# Mutations in a nanobody designed against a PilZ domain protein

The target is a PilZ domain-containing protein from Pseudomonadota.

Target sequence: MSHADHPAYCPPSYPSDRRSAVRSRIHLSVSLITPAGDLHAATLTNISSLGFRIRSEYGVTLGRFLSLDIPQLTRYSGWVAWSYSDEFGLDVANPIPQKVIDHILALAAVKA

Starting nanobody (VHH), numbered sequentially along the chain: QVQLVESGGGLVQAGGSLRLSCTASGYTVSSLMIAWYRQAPGKERELVAAIELDGSTLYADSVKGRFTISRDNTKNTVSLQMDSLKPEDTAVYYCNALLLDSSYGEADRFWGQGTQVTVSS

The two are predicted to dock like this:
Amino acid sequence: MSHADHPAYCPPSYPSDRRSAVRSRIHLSVSLITPAGDLHAATLTNISSLGFRIRSEYGVTLGRFLSLDIPQLTRYSGWVAWSYSDEFGLDVANPIPQKVIDHILALAAVKA
Amino acid sequence: QVQLVESGGGLVQAGGSLRLSCTASGYTVSSLMIAWYRQAPGKERELVAAIELDGSTLYADSVKGRFTISRDNTKNTVSLQMDSLKPEDTAVYYCNALLLDSSYGEADRFWGQGTQVTVSS
């Protein structure tokens, strides 16, 4: 069955956007913030204007609203669009401007 | 395939009210997380309100206390009641659904066509 072979889900874009938004690999320590306000450590492994791929020990629930705190930036929020093993995809509630994506990538490159 | 049809947009004076409706077909609305987004000319699209599977609601700070999202499972419809409208609320409003009922862990987002809301001074 396809579940065991599930690839990373690419969320649908806004009315004039496509799911083919440019994706960039990254490795950046971040914090997850649950609706109850609890903090959990996580690692950002992929970023695009439409979402994040995140690795964490925290067990997410499909469709739940979560926030992601990226150090030295603002908080980003969205919904869990897929989960597999210790990774999940977060569909951001508002698209991320490219210059902000570039800044996040630069932050991760300095820490590498 | 989920299809979403928005209705209820129009022209209204500041301080007035409108009720937007988003009717889903192809799936029951109780299996969908529904959100309303808006996009004003020259601006980025932004989240306005959402209703999760368990009925929990979310609102942008700019609309809290003025807008109310609700779900009617018998009509397969999610509504956005918009009160105390301001000229700043002028935008195309889009319904968005996240389908979470995949037996194999895939979720898809679907968009409606949009409905224009214009708030005059």
């Amino acid at each position: 069955m396809s579940h065991a072979d599930h690839p990373a889900y690419c969320p649908p874009s806004y009315p004039s956007d496509r799911r083919s938004a440019v994706r960039s690999r990254i490795h950046l320590s971040v914090s997850l913030i649950t609706p109850a306000g609890d903090l959990h450590a996580a690692t950002l492994t992929n970023i695009s204007s439409l979402g994040f791929r995140i690795r964490s020990e925290y067990g997410v629930t499909l469709g739940r609203f979560l926030s992601l705190d990226i150090p030295q930036l603002t908080r980003y929020s969205g919904w869990v669009a897929w989960s597999y093993s210790d990774e999940f995809g977060l569909d951001v509630a508002n698209p991320i401007p490219q210059k902000v994506i570039d800044h996040i990538l630069a932050l991760a490159a300095v820490k590498a | 395939q989920v299809q979403l049809v928005e209705s209820g947009g129009g022209l209204v004076q500041a301080g007035g009210s409108l009720r937007l409706s988003c009717t889903a077909s192809g799936y029951t609305v109780s299996s969908l997380m529904i959100a309303w987004y808006r996009q004003a000319p020259g601006k980025e699209r932004e989240l306005v309100a959402a209703i999760e599977l368990d009925g929990s609601t979310l609102y942008a700070d700019s609309v809290k206390g003025r807008f109310t999202i609700s779900r009617d499972n018998t009509k397969n419809t999610v509504s956005l009641q918009m009160d105390s409208l301001k000229p700043e609320d002028t935008a195309v409003y889009y319904c968005n659904a996240l389908l979470l009922d995949s037996s194999y862990g895939e979720a898809d987002r679907f968009w409606g066509q949009g409905t224009q809301v214009t708030v005059s001074s």

Nothing here has been tested at the bench; all structures and effects on binding are a model's predictions.

## Round 1. Positions 50 and 98

With lysine in place of both Ala50 and Leu98, the binder scores below the starting design, which remains the parent. In the parent, Ala50 of CDR2 rests against target Trp79, and Leu98 of CDR3 grazes target Trp79 and Asp91. The variant cannot be placed reliably on the target. Long, charged side chains may be hard to bury beside the tryptophan ring, although neither mutation is tested alone.

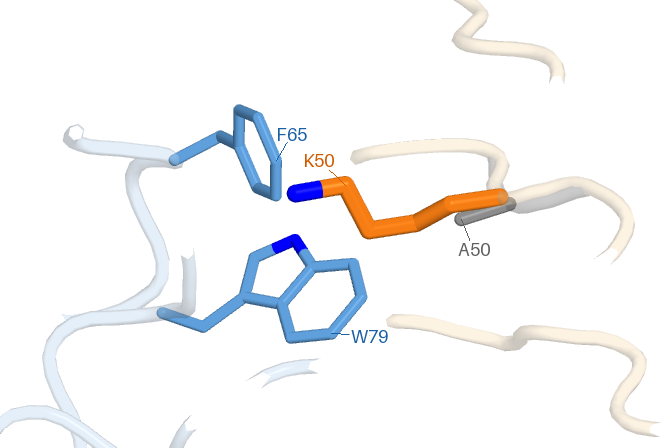
Lysine (orange) in place of Ala50 (gray), laid onto the parent's pose, with target Phe65 and Trp79 (blue). The close-ups each come from a single predicted structure, whose polar contacts are dashed; the text follows the consensus of the predictions, so the two can differ.

## Round 2. Position 98

Proline in place of Leu98 is expected to hurt binding, and the parent is retained. The leucine makes only marginal contact with target Trp79 and Asp91, yet the proline variant has no dependable binding mode. Proline lacks an amide hydrogen and restricts the backbone, so it may distort the base of CDR3.

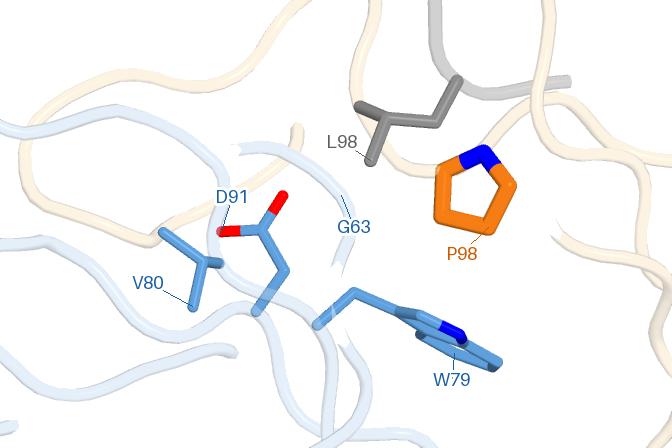
Proline in place of Leu98, with target Gly63, Trp79, Val80 and Asp91.

## Round 3. Positions 52 and 58

Aspartate in place of Glu52, together with phenylalanine in place of Leu58, is favored by the calculation, and both CDR2 mutations are carried forward. Glu52 forms a salt bridge with target Arg64, whereas the shorter Asp52 simply lies against it. Leu58 touches target Phe65 and Trp79, while Phe58 keeps only Phe65.

The binder also shifts. Its Leu47 and Ala50 gain contact with target Phe65, and a backbone hydrogen bond to target Asn94 passes from binder Leu47 to Arg45. Binder Leu47 leaves target Trp79, and binder Ala107 leaves target Ala81. Closer nonpolar packing around Phe65 may outweigh these losses, but the gain cannot be assigned to either mutation.

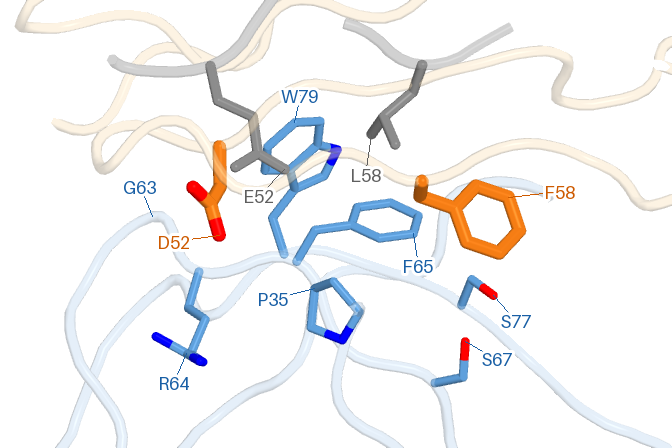
Aspartate in place of Glu52 and phenylalanine in place of Leu58, with target residues including Arg64, Phe65 and Trp79.

## Round 4. Positions 98 and 102

A variant with aspartate in place of Leu98 and tyrosine in place of Ser102 scores far below the parent and is dropped. In the parent, Leu98 now sits against target Trp79, while Ser102 has no lasting partner. No convincing complex emerges for the variant. Burying a carboxylate against the tryptophan is a plausible cost, though the tyrosine may contribute.

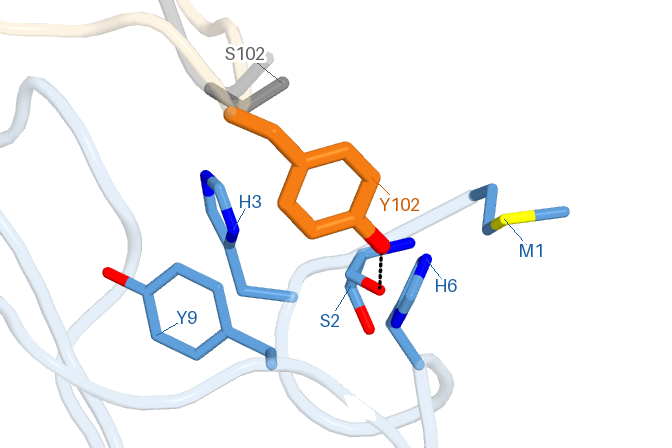
Tyrosine in place of Ser102, with target residues including His3, His6 and Tyr9.

## Round 5. Positions 53 and 56

The calculation disfavors tyrosine in place of Leu53 combined with phenylalanine in place of Ser56, so the parent stands. Leu53 lightly brushes target Leu62 and Gly63, and Ser56 lies against target Pro35. With both aromatic rings present, the binder's position becomes uncertain. One or both may be too bulky for a CDR2 turn that runs so near the target.

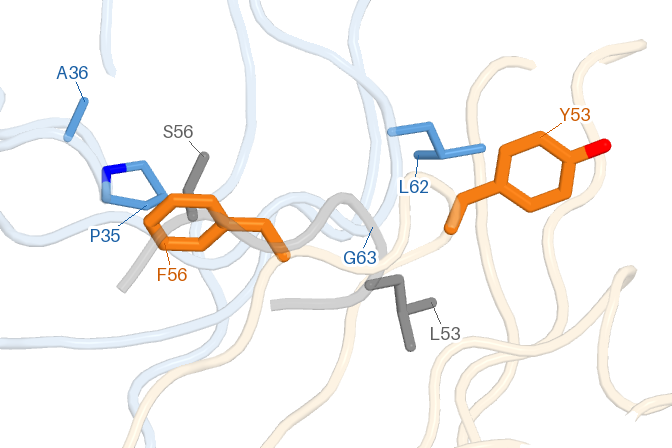
Phenylalanine in place of Ser56 and tyrosine in place of Leu53, with target Pro35, Ala36, Leu62 and Gly63.

## Round 6. Position 101

Tyrosine in place of Asp101 is expected to help, and this variant becomes the parent. Neither side chain makes a persistent contact with the target. The binder nevertheless repositions, so that its Asp52 forms a hydrogen bond to the backbone of target Phe65 and its Tyr104 meets target Tyr9. The benefit appears indirect, perhaps arising from a change in the charge or shape of CDR3.

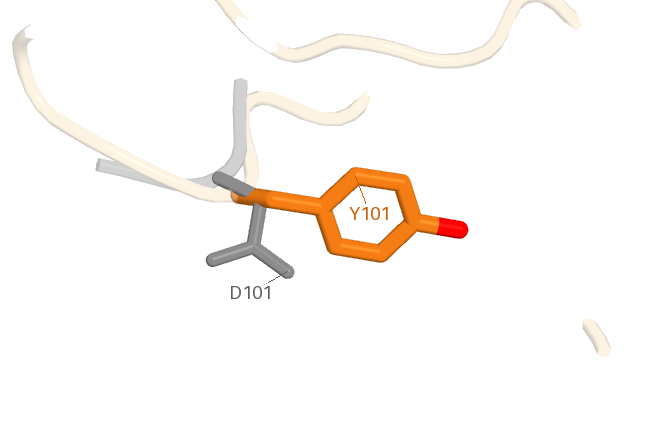
Tyrosine in place of Asp101, with no target residue near enough to be drawn.

## Round 7. Position 56

With glycine in place of Ser56, the design scores about level with the parent, and serine stays. The serine's contact with target Pro35 dwindles to a faint touch once the side chain is removed. This suggests that the contact contributes little to predicted binding.

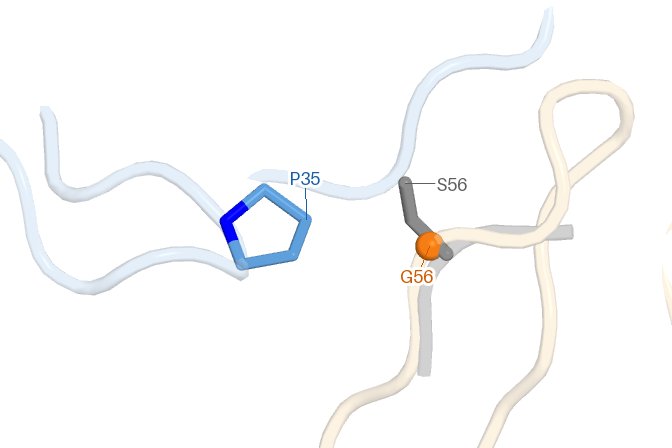
Glycine in place of Ser56, with target Pro35.

## Round 8. Position 104

Leucine in place of Tyr104 scores below the parent and is not kept. The binder's tyrosine lies against target Tyr9, whereas leucine finds no stable partner. A flat aromatic ring probably offers reach and surface that the shorter, branched side chain cannot supply in this pose.

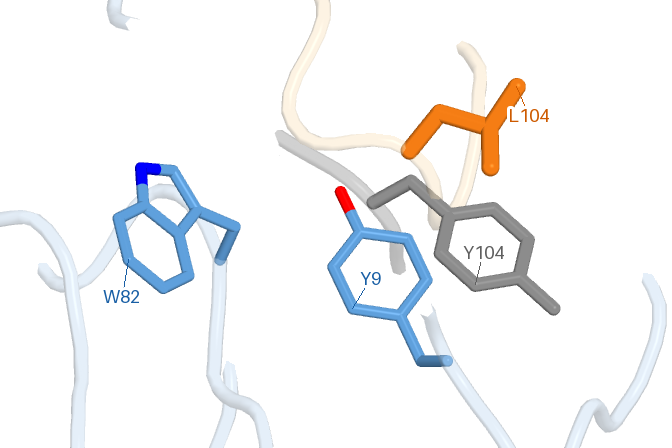
Leucine in place of Tyr104, with target Tyr9 and Trp82.

## Round 9. Position 109

Methionine in place of Arg109 is strongly disfavored by the calculation, and arginine is retained. In the parent, this CDR3 residue forms a salt bridge with target Asp91 and a hydrogen bond to the backbone of target Val92. The variant yields no well-defined complex. Methionine is also long and flexible but has neither the charge nor the hydrogen-bond donors, which points to the guanidinium group as an anchor.

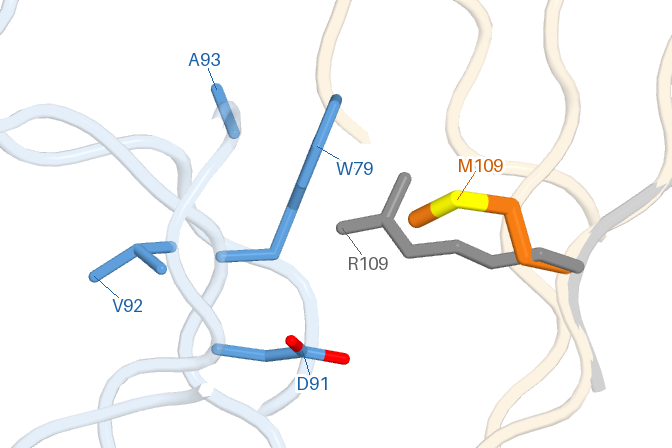
Methionine in place of Arg109, laid onto the parent's pose, with target Trp79, Asp91, Val92 and Ala93.

## Round 10. Position 96

Glutamine in place of Asn96 is expected to hurt, leaving the parent unchanged. Asn96 has no regular contact with the target, and the longer glutamine only just reaches target Trp79. Meanwhile, binder Tyr104 loses its contact with target Tyr9. The extra methylene at the base of CDR3 may disturb the placement of residues farther along the loop.

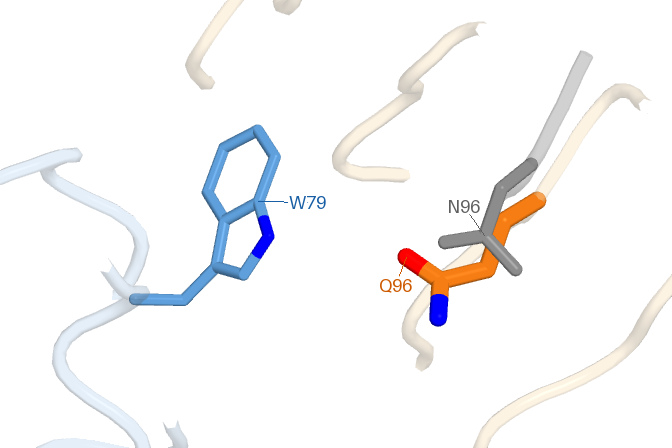
Glutamine in place of Asn96, with target Trp79.

## Round 11. Positions 52 and 107

The pairing of tyrosine in place of Asp52 with glycine in place of Ala107 scores far below the parent and is discarded. Asp52 lies against target Arg64 and hydrogen-bonds to the backbone of target Phe65, while Ala107 only skims target Tyr14. The model finds no reliable arrangement for the variant. A large ring probably cannot reproduce the aspartate's close polar fit, although glycine could also loosen CDR3.

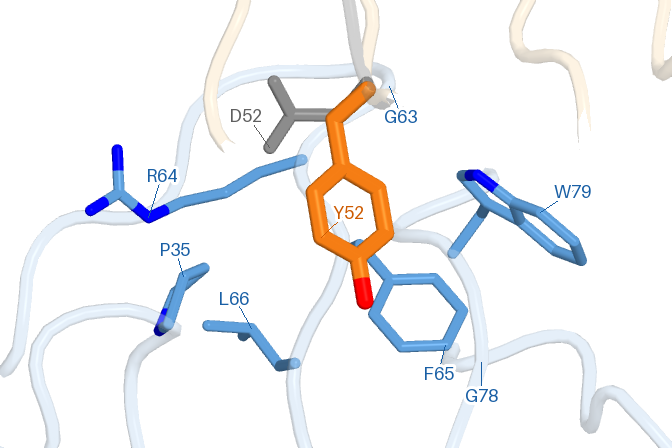
Tyrosine in place of Asp52, laid onto the parent's pose, with target residues including Arg64, Phe65 and Trp79.

## Round 12. Positions 100 and 107

Valine in place of both Leu100 and Ala107 is expected to make little difference, and neither mutation is adopted. Leu100 contacts target Leu62 and Ala81, but the shorter Val100 reaches only Leu62. Val107 trades the alanine's slight contact with target Tyr14 for equally slight ones with target Ser13, Ala81 and Asp91. A small loss and a small gain may cancel, or both mutations may be nearly neutral.

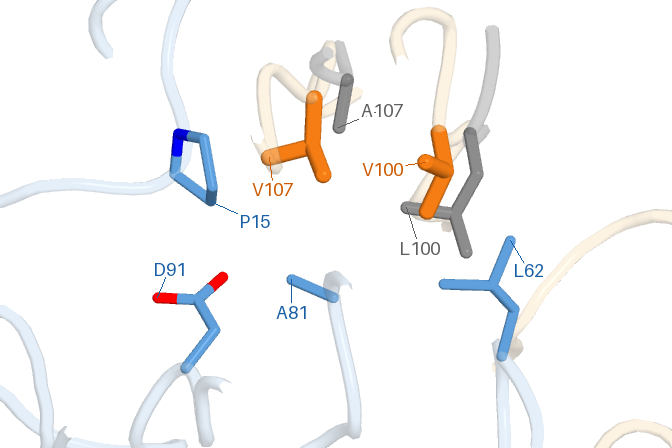
Valine in place of Leu100 and Ala107, with the parent laid onto the new pose beside target Pro15, Leu62, Ala81 and Asp91.

## Round 13. Position 33

Glycine in place of Met33 scores above the parent and is carried forward. The CDR1 methionine presses against target Gly63 and Trp79, whereas glycine retains only a trace of the Trp79 contact. Binder Leu53 gains a backbone-to-backbone hydrogen bond with target Gly63, while binder Arg45 loses its backbone hydrogen bond to target Asn94. Removing the methionine may let CDR2 settle closer to the target's main chain. A side chain that makes contacts can still stand in the way of a better fit.

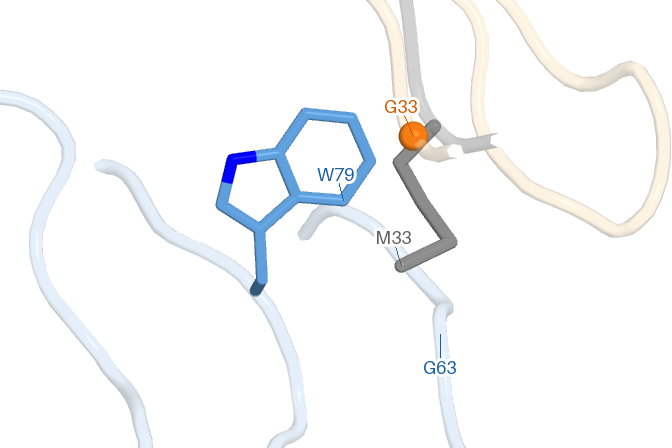
Glycine in place of Met33, with target Gly63 and Trp79.

## Round 14. Positions 34 and 52

Tryptophan in place of Ile34, with isoleucine in place of Asp52, is expected to hurt greatly, and the parent is kept. By now Asp52 nestles among target Arg64, Phe65 and Trp79, with a salt bridge to the arginine and a hydrogen bond to the phenylalanine's backbone. Binder Ile34 scarcely reaches Trp79. The variant has no trustworthy pose. Isoleucine at position 52 can make neither polar interaction, and the tryptophan may strain the nanobody's fold, so either mutation could be responsible.

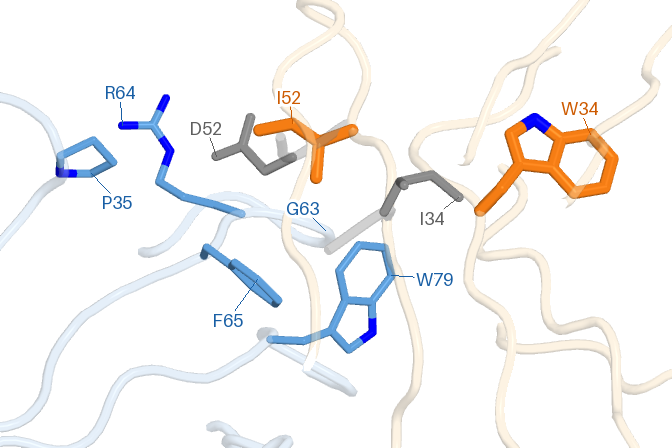
Isoleucine in place of Asp52 and tryptophan in place of Ile34, with target residues including Arg64, Phe65 and Trp79.

## Round 15. Position 100

The calculation favors phenylalanine in place of Leu100, giving a new parent. Before the mutation, the leucine's only firm contact is with target Ala81. In the shifted pose, phenylalanine spans target Leu62, Gly63, Trp79 and Ala81, and its broad ring probably covers this nonpolar patch more fully. Binder Tyr104 loses contact with target Tyr9, so that interaction appears dispensable in this arrangement.

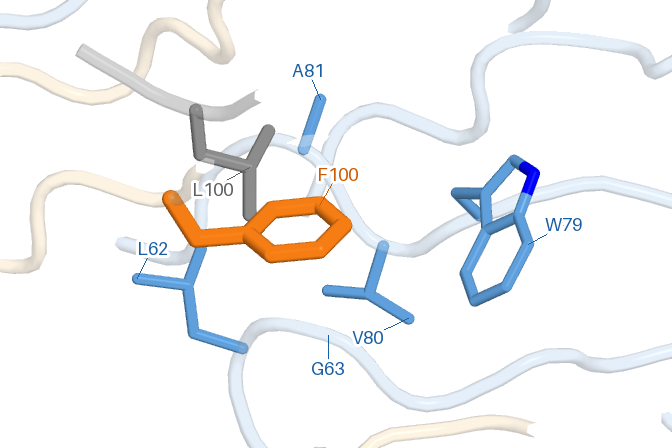
Phenylalanine in place of Leu100, with target Leu62, Gly63, Trp79, Val80 and Ala81.

## Round 16. Positions 98 and 107

With valine in place of Leu98 and isoleucine in place of Ala107, the design scores above the parent and replaces it. Val98 preserves the leucine's contact with target Trp79. Ala107 hardly reaches target Ala81, whereas Ile107 fits against both Ala81 and target Asp91, and binder Phe100 gives up its own Ala81 contact. The isoleucine may fill space that alanine leaves open, but its effect is not separated from that of the valine.

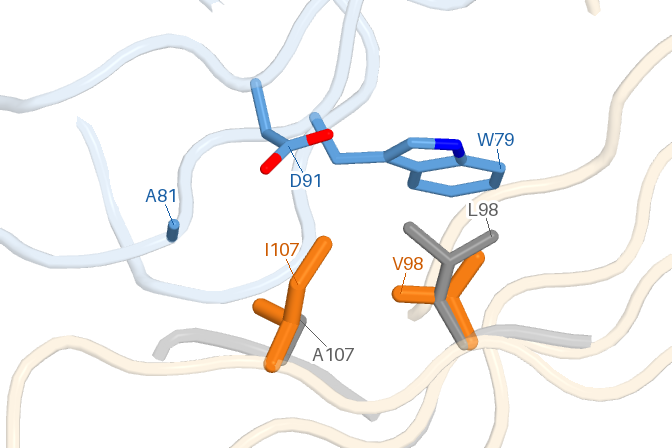
Isoleucine in place of Ala107 and valine in place of Leu98, with the parent laid onto the new pose beside target Trp79, Ala81 and Asp91.

## Round 17. Position 101

Lysine in place of Tyr101 scores much the same as the parent, which is retained. The tyrosine grazes target Leu62, and lysine holds no consistent contact. The pose shifts, and binder Phe100 regains target Ala81. Because such different side chains fare alike, the gain in round 6 may owe more to removing aspartate than to adding a ring.

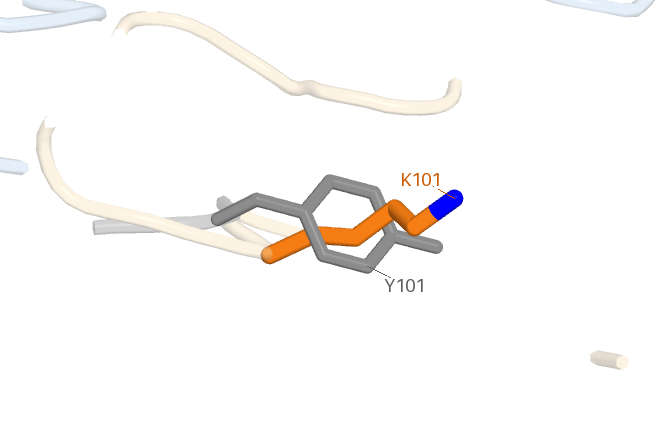
Lysine in place of Tyr101, with the parent laid onto the new pose and no target residue near enough to be drawn.

## The resulting design and what the target wants

The best design is the one from round 16, which scores far above the starting nanobody and has a confidently predicted interface. It carries Gly33, Asp52, Phe58, Val98, Phe100, Tyr101 and Ile107.

Final sequence: QVQLVESGGGLVQAGGSLRLSCTASGYTVSSLGIAWYRQAPGKERELVAAIDLDGSTFYADSVKGRFTISRDNTKNTVSLQMDSLKPEDTAVYYCNAVLFYSSYGEIDRFWGQGTQVTVSS

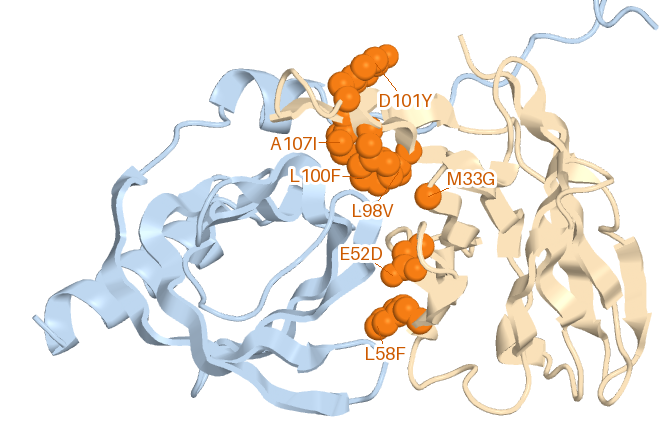
The final complex, with the target in pale blue, the binder in pale orange and the side chains that differ from the start as orange spheres.

The predictions favor a nonpolar surface over target Phe65 and Trp79. Binder Leu47, Ala50 and Phe58 surround the former, while Ala50, Val98 and Phe100 cover the latter. Position 98 suits an aliphatic residue such as leucine or valine, and position 100 does best with an aromatic ring that also reaches target Leu62 and Gly63. Binder Ile107 extends this surface to target Ala81, and framework Tyr37 adds packing and a hydrogen bond to the backbone of target Ala93.

Around this center, the predictions favor complementary charges. Binder Asp52 and Asp54 pair with target Arg64, and binder Arg109 pairs with target Asp91. Asp52 and Arg109 also hydrogen-bond to the target's backbone, and glycine at position 33 seems to leave room for the main chain of binder Leu53 to do so as well.

The predictions argue against proline at position 98, glutamine at 96, methionine at 109 and, in the pose tested, leucine at 104. Charged residues at 50 or 98, bulky uncharged residues at 52, and large rings at 34, 53 or 56 also appear in disfavored designs, although only in paired mutations, so their individual costs are uncertain.